# Swap by swap: a minibinder for a DUF4767 domain-containing protein

The target is the DUF4767 domain-containing protein from *Weissella confusa*, or possibly one domain of it.

Target sequence: MSEKESVASSVVATPWSTEKRQQLAEFMSNWQTEMGQSYQEYYPGHDFDLYGLMFPSSLTDDGQTLRPTINKQFIDMQWSADGTGNHDYNLVAVYGGDASSNKQDPKLTMYLFTLHNGQPEVLVTQQNQGNPEGRLYLNPTDNQALQVGFDSIINND

Starting minibinder: QLTRRERKKRRRRMIMMTIMRMMMLERRKQQLKDDDDKGNKENEEKKAAIQRKIDIAAAIAQALIAA

Computed backbone of the complex, before any changes:
């Protein structure tokens, strides 16, 4: 049944796929070039190091060590390779890099591509300090091109 | 007269062009924010005007995506 990898996904299969992952990689390559910034993809076995916090490992079933928040409210988020799961936010992709043009003053930045009850939402953090509660402070991206690009990928026939 | 396949390809191209315009506008907005961090506070009207253009483009792209 291996011959149905892309077409089988069209029948209420998983909302995330190798094809959509590749589309996101191509989008991020173009987006980062336009923004003058540099990002790489991260995934299980290949973590982004955000000041000692490791992603996506810190947000997996076996490694959940952080408490994600949006606007100080805890959210239920976990890594999901195929976009399915029992969590409100299914994290399907991690991109990390440096948003600064000044290499002497880096701004490590992490974008989390999520499906929130099936809806694409791009979250961002530049957190550089820990806290006693283990909070991961996330915000929706204010970069609308990034959000709409992700919307287009999720809804791509 | 366009076929269904040609109409779908044209719509996809329009979505991509709109997103690319949004990328350019986002860069301009970021440059103005960086300028304001250097103490130049006269950019608020420019950032607001750019944001209105971004909002319109996002609405167009979302309508095309939903079609």
């Amino acid at each position: 049944m291996s011959e149905k990898e892309s077409v089988a996904s069209s029948v209420v299969a998983t909302p995330w796929s190798t094809e959509k992952r590749q589309q996101l990689a191509e989008f991020m390559s173009n987006w980062q070039t336009e923004m003058g910034q540099s990002y790489q993809e991260y995934y299980p076995g290949h973590d982004f190091d955000l000041y000692g916090l490791m992603f996506p490992s810190s947000l997996t079933d076996d490694g959940q060590t952080l408490r994600p928040t949006i606007n100080k409210q805890f959210i239920d988020m976990q890594w999901s390779a195929d976009g399915t799961g029992n969590h409100d936010y299914n994290l399907v992709a991690v991109y990390g890099g440096d948003a600064s043009s000044n290499k002497q003053d880096p701004k490590l930045t992490m974008y989390l591509f999520t499906l929130h009850n099936g809806q694409p939402e791009v979250l961002v953090t530049q957190q550089n300090q820990g806290n006693p509660e283990g909070r991961l402070y996330l915000n929706p991206t204010d970069n609308q091109a990034l959000q709409v690009g992700f919307d287009s990928i999720i809804n791509n026939d | 007269q366009l076929t269904r396949r040609e109409r779908k390809k044209r719509r996809r191209r329009m979505i991509m062009m709109t997103i690319m315009r949004m990328m350019m506008l986002e860069r301009r907005k970021q440059q103005l924010k960086d300028d304001d961090d250097k103490g130049n506070k006269e950019n608020e009207e420019k950032k607001a005007a750019i944001q209105r253009k971004i909002d319109i483009a996002a609405a167009i792209a979302q309508a095309l995506i939903a079609a």

All structures and binding outcomes here are predictions from computer-built interfaces, not measurements.

## Round 1: K29L

K29L, in the binder's first helix, lowered predicted affinity relative to the starting design. Lys29 had hydrogen-bonded to the backbone of Asp142 in a target loop. Leucine's hydrocarbon side chain cannot donate such a bond, which may explain the loss, but the variant could not be placed reliably on the target. The starting design was kept.

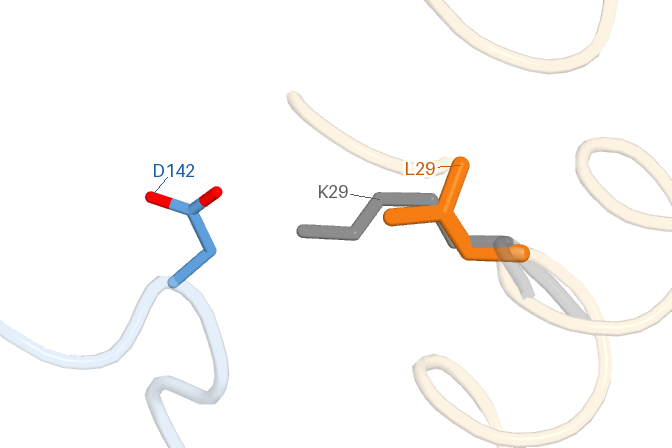
K29L near target Asp142, with the old side chain in gray, the new one in orange and target residues in blue. The close-ups each come from a single predicted structure, whose polar contacts are dashed; the text counts only contacts that most of the models share.

## Round 2: R12K, M22F and K33E

With R12K, M22F and K33E together in the first helix, the binder was predicted to bind far more weakly. Arg12 had only grazed target Asn156, whereas Met22 had nestled against target Gln144, Ala145 and Val148, and Lys33 had formed a salt bridge with target Asp142.

No trustworthy binding arrangement emerged. A rigid phenyl ring might not fit where flexible methionine did, and glutamate might repel Asp142, but neither swap was tested alone. All three were dropped.

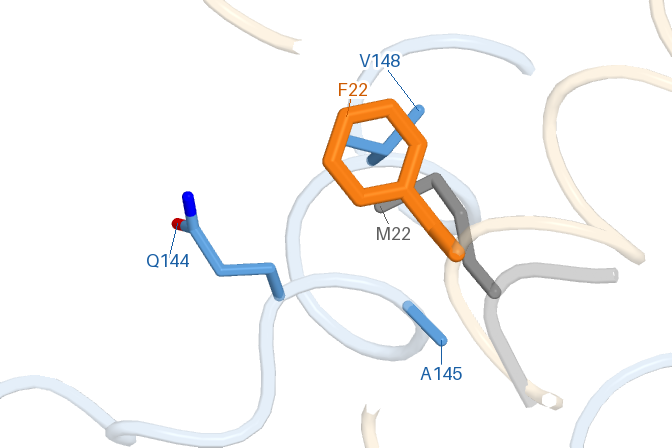
M22F beside target Gln144, Ala145 and Val148, with the variant overlaid on the earlier design's pose.

## Round 3: I65K

The modelled interface deteriorated with I65K, near the end of the second helix. Ile65 had rested against target Asp151, Ser152 and Asn155, but lysine only brushed Asp151 and Asn155. Elsewhere, binder Gln30 gained contact with target Met35, while binder Lys8 lost its salt bridge to target Asp157 and binder Gln62 its hydrogen bond to Asp151.

A positive charge near an aspartate looks attractive, yet this spot seemed better served by isoleucine's compact, branched shape. Ile65 stayed.

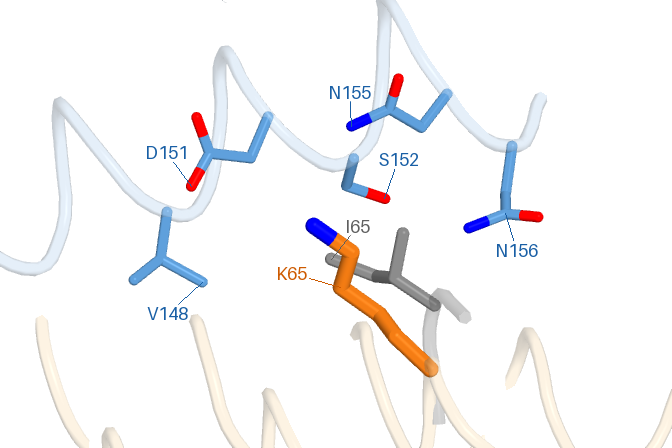
I65K among target Val148, Asp151, Ser152, Asn155 and Asn156.

## Round 4: M23F, K33S and Q62R

Predicted affinity increased with M23F, K33S and Q62R, making this the best design so far. In the first helix, Met23 had lain against target Phe27, Trp31, Glu34 and Ala145. Phenylalanine kept those neighbours and also reached target Asn30, a plausible fit for a ring beside an aromatic patch. Ser33 gave up lysine's salt bridge to target Asp142 and found no lasting partner.

In the second helix, Gln62 had touched and hydrogen-bonded to target Asp151. The longer, positively charged arginine formed a salt bridge with it, leaned on target Val148 and hydrogen-bonded to target Gln144. Meanwhile, binder Glu26 gained contact with target Met35, and binder Lys29 lost its bond to the Asp142 backbone. This round alone could not divide the credit among the swaps.

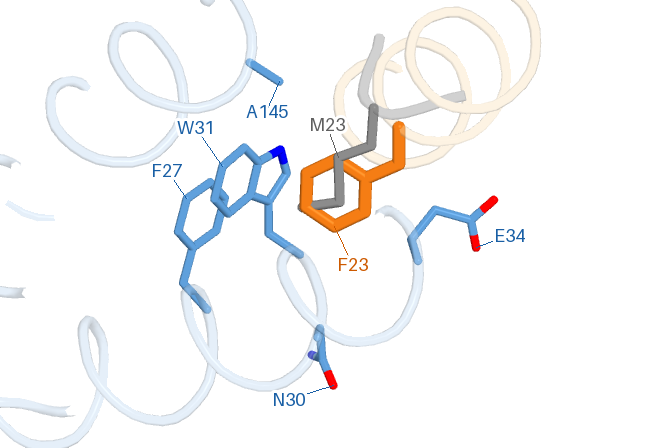
M23F beside target Phe27, Asn30, Trp31, Glu34 and Ala145.

## Round 5: F23M

F23M restored the original methionine, and predicted affinity fell steeply. Phe23 had covered target Phe27, Asn30, Trp31, Glu34 and Ala145, whereas the methionine variant had no dependable placement. With Ser33 and Arg62 unchanged, this suggested that the ring helped anchor this particular sequence. Phe23 was retained.

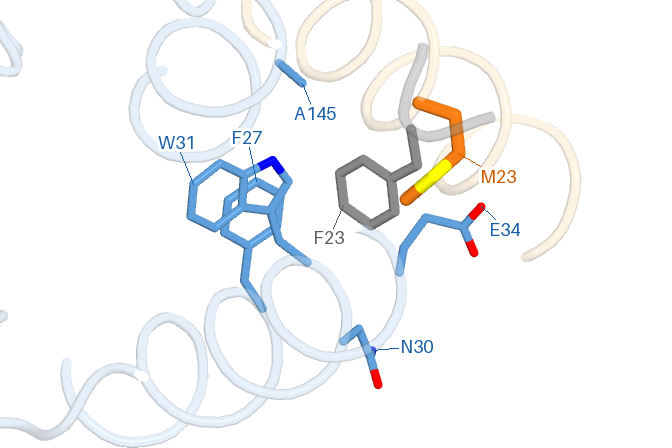
F23M near target Phe27, Asn30, Trp31, Glu34 and Ala145, with the variant superimposed on the earlier design's pose.

## Round 6: M24R

The M24R variant scored above the best design so far and replaced it. Position 24, in the first helix, made only glancing contact with target Glu34 both before and after, so the contacts did not explain the gain. Arginine may have offered a loose attraction to the glutamate, or suited a partly exposed site better than greasy methionine, but no salt bridge appeared.

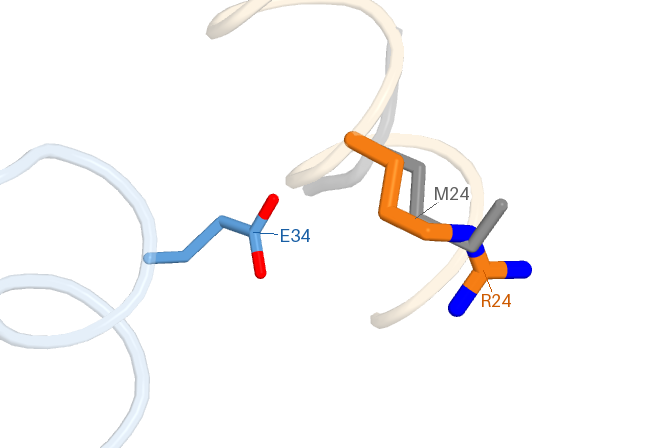
M24R next to target Glu34.

## Round 7: F23L, E26R and D34G

Three first-helix swaps, F23L, E26R and D34G, left predicted affinity about level. The smaller Leu23 still met target Trp31, Glu34 and Ala145, but no longer Phe27 or Asn30. Binder Glu26 had sat against target Trp31 and Met35. Arginine instead touched target Asn143 and engaged target Asp142 through a salt bridge and a backbone hydrogen bond. Gly34 lacked the faint contact that binder Asp34 had made with target Ser101.

Other binder residues changed partners too. Ile19 reached target Ala145, Arg27 formed a salt bridge with target Glu34, and Gln51 hydrogen-bonded to target Gln144. Arg62 lost its own bond to Gln144, and Gln30 left target Met35. Gains and losses may have cancelled, and the swaps were not kept.

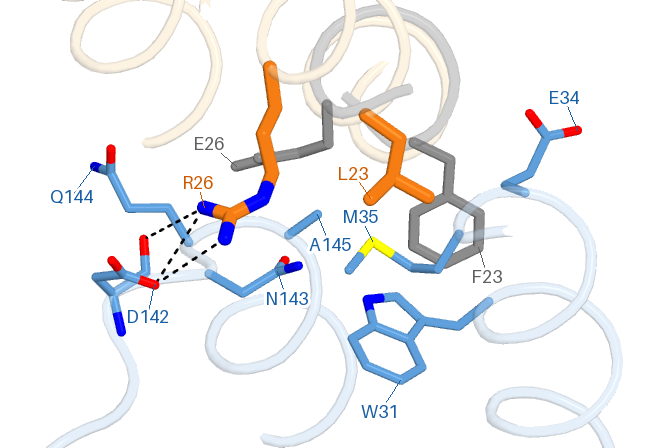
F23L and E26R with target Trp31, Glu34, Met35, Asp142, Asn143, Gln144 and Ala145.

## Round 8: F23M

F23M, now made with Arg24 next door, was predicted to bind far more tightly and gave the new best design so far. Met23 kept phenylalanine's contacts with target Phe27, Trp31 and Glu34, though not those with Asn30 and Ala145. Binder Glu26 gained a hydrogen bond to the backbone of target Gln144.

The same swap had caused a steep predicted loss in round 5, and the two backgrounds differed only at position 24. Perhaps flexible methionine let the helix settle better once Arg24 was present, but the contacts did not establish why. The preference at position 23 appeared to depend on its neighbour.

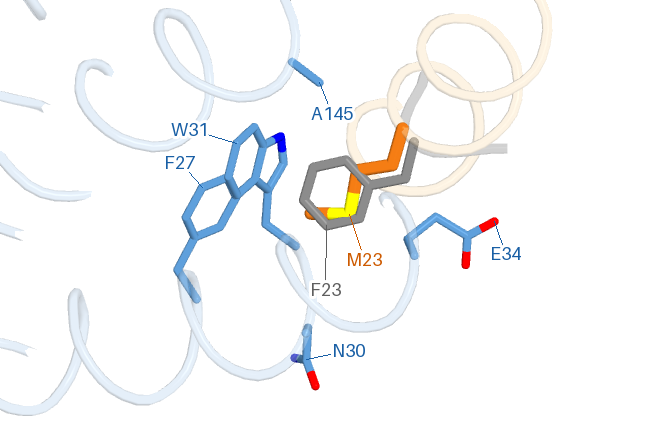
F23M alongside target Phe27, Asn30, Trp31, Glu34 and Ala145.

## Round 9: Q31E, E44D and E45A

Q31E, E44D and E45A together made little difference to predicted affinity. Position 31 in the first helix and positions 44 and 45 in the second had no lasting contact with the target before or after. Moving charge around away from the interface apparently mattered little, and the swaps were set aside.

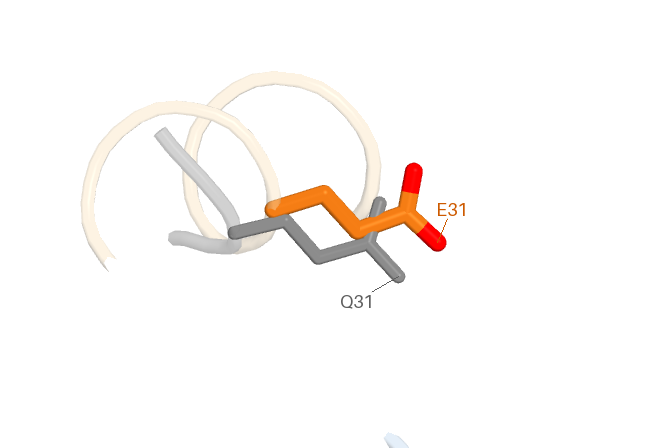
Q31E, with no target residue close enough to draw.

## Round 10: R12K

On its own, R12K scored about level with the best design so far. Arg12, in the first helix, had skimmed target Asn156, and lysine hydrogen-bonded to it while preserving the positive charge. A bond at the rim may gain little because water offers similar partners. The result also hinted that R12K had not driven the predicted loss in round 2, although the background differed. Arg12 remained.

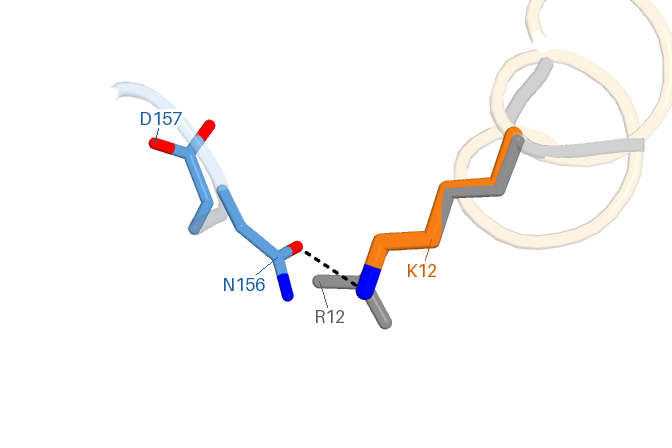
R12K near target Asn156 and Asp157.

## Round 11: I19M, M23Y and D55N

Predicted affinity decreased sharply with I19M, M23Y and D55N. In the first helix, Ile19 had pressed against target Phe27 and Val148, and Met23 against target Phe27, Trp31 and Glu34. Asp55, in the second helix, had had no regular target partner.

The variant's position on the target was too uncertain to read new contacts. Losing isoleucine's branched shape or pushing tyrosine's hydroxyl into a largely nonpolar patch could have hurt, but the effects could not be separated. None was carried forward.

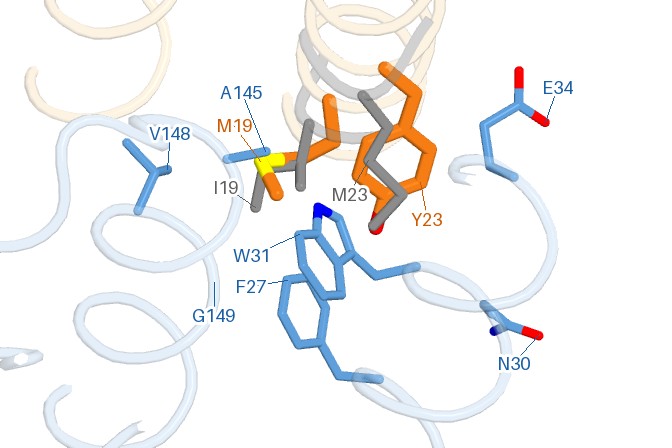
M23Y and I19M with target Phe27, Asn30, Trp31, Glu34, Ala145, Val148 and Gly149.

## Round 12: I54Q

The binder carrying I54Q was predicted to bind more weakly. Ile54, in the second helix, had fitted against target Gln144, which glutamine scarcely reached. Even a polar target residue has carbon atoms to pack against, and isoleucine probably covered them better. Ile54 was kept.

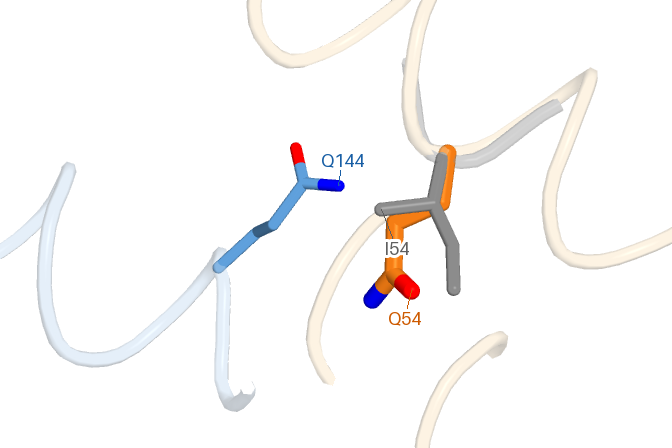
I54Q beside target Gln144.

## Round 13: N40D

N40D left the modelled interface essentially as good as before. Neither asparagine nor aspartate held a target contact from this loop between the binder's helices, so the added negative charge probably had little to act on. The swap was not adopted.

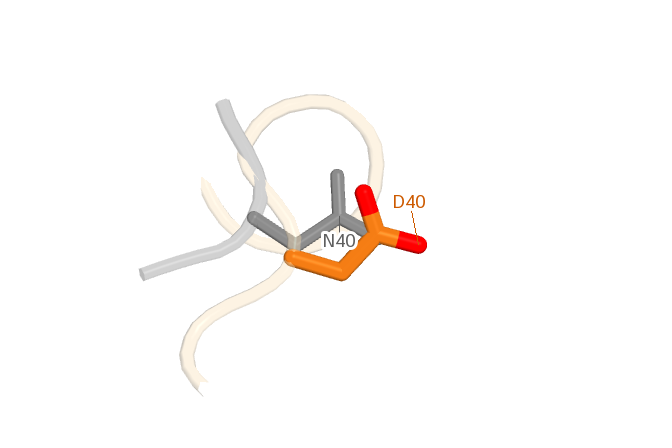
N40D, with no target residue within drawing range.

## Round 14: A48L

Predicted affinity held steady with A48L. Ala48, in the second helix, did not engage the target, and neither did the larger leucine. Extra hydrophobic bulk seemed to offer nothing without a surface to cover, and alanine stayed.

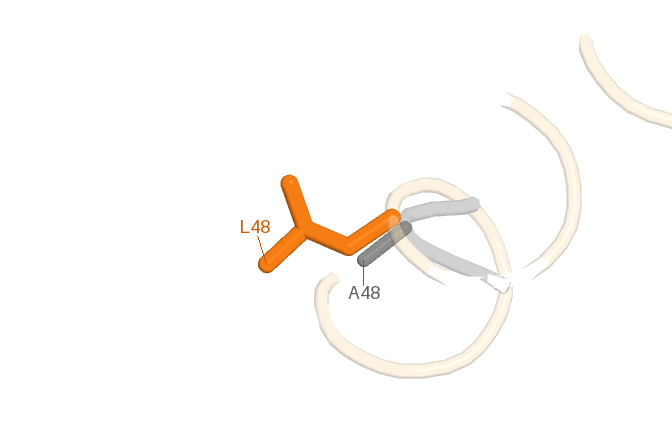
A48L, with no target residue near enough to show.

## Round 15: I56V

The I56V variant scored much the same as the best design so far. Valine shortened this second-helix side chain by one carbon while keeping it branched and nonpolar. Neither version made a persistent target contact, and Ile56 remained.

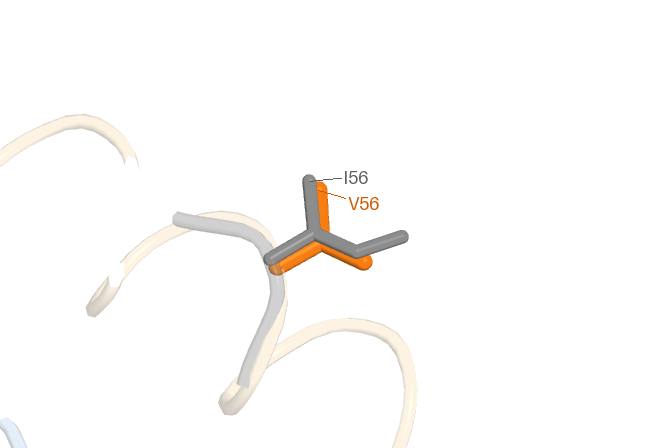
I56V, with no target residue close enough to appear.

## Round 16: Q1H, R12K and A48L

Combining Q1H, R12K and A48L produced no clear shift in predicted affinity. Position 1, at the binder's tip, and position 48 stayed clear of the interface. Lys12 again turned arginine's light touch on target Asn156 into a hydrogen bond. R12K and A48L had each been neutral alone, and this combination was not kept either.

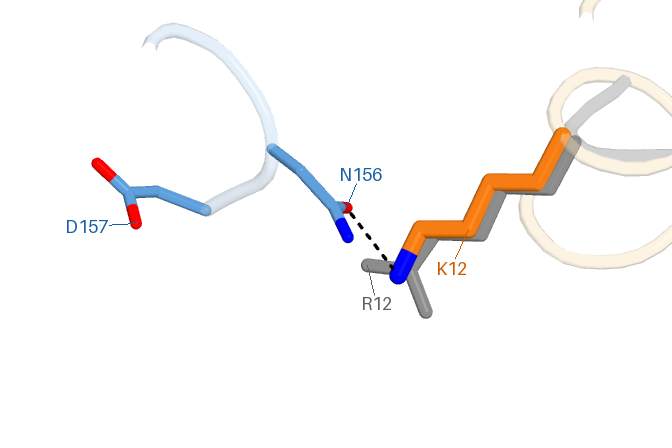
R12K beside target Asn156 and Asp157.

## Round 17: K8H

With K8H, the binder was predicted to bind about as tightly as before. Lys8, early in the first helix, had formed a salt bridge with target Asp157 in the starting design but by now only grazed it. The shorter, mostly uncharged histidine brushed target Asn156 instead. There was probably little to lose, and Lys8 stayed.

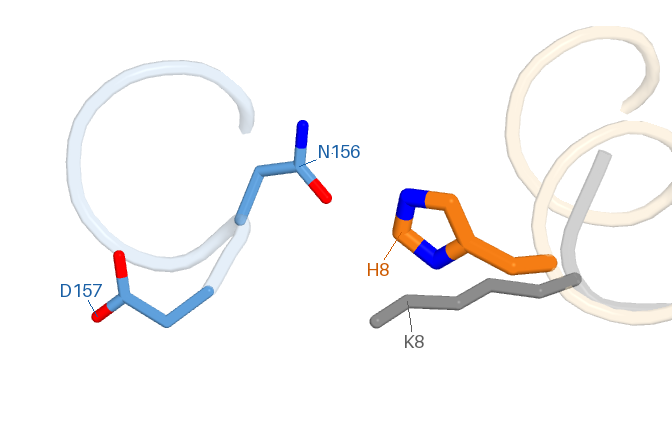
K8H near target Asn156 and Asp157.

## The final design

The best design overall came from round 8 and differed from the start by M24R, K33S and Q62R. It was predicted to bind far more tightly than the starting design, with a confidently modelled interface.

Final sequence: QLTRRERKKRRRRMIMMTIMRMMRLERRKQQLSDDDDKGNKENEEKKAAIQRKIDIAAAIARALIAA

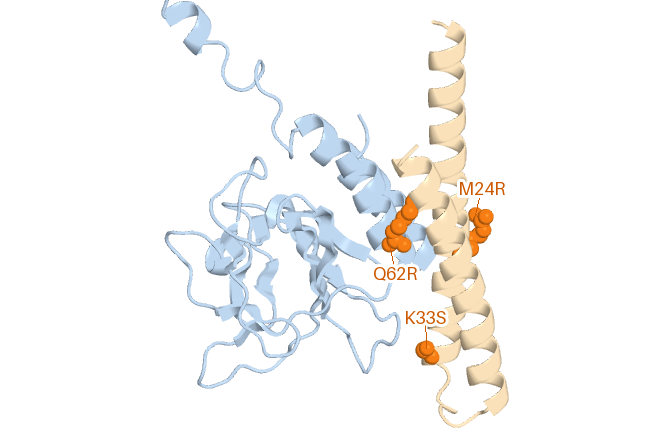
The whole final complex, with the target in pale blue, the binder in pale orange and side chains that differ from the start as orange spheres.

## What this target wants from a binder

The predictions favored a nonpolar core on the binder's first helix: Ile19 against target Phe27 and Val148, Met22 against target Gln144, Ala145 and Val148, and Met23 against target Phe27, Trp31 and Glu34. Methionine was preferred at position 23 when paired with Arg24, which lay against Glu34 in the final model. With Met24, phenylalanine was preferred.

Polar side chains bordered this core, although their separate contributions were not isolated. Binder Glu26 hydrogen-bonded to the backbone of target Gln144, Arg27 to the backbone of target Glu34, and Gln30 to target Gln37, with all three touching target Met35. On the second helix, the predictions favored branched nonpolar residues at position 54, against target Gln144, and position 65, against target Asp151, Ser152 and Asn155. Between them, the long, positive Arg62 covered Val148 and paired with Asp151.

The predictions argued against glutamine at position 54, lysine at 65 and, in the starting design, leucine at 29. Phe22, Glu33, Met19 and Tyr23 deserve caution, though each appeared only in a combination. The swaps tried at the rim positions 8 and 12, and at positions away from the target, offered no predicted gain in the later designs.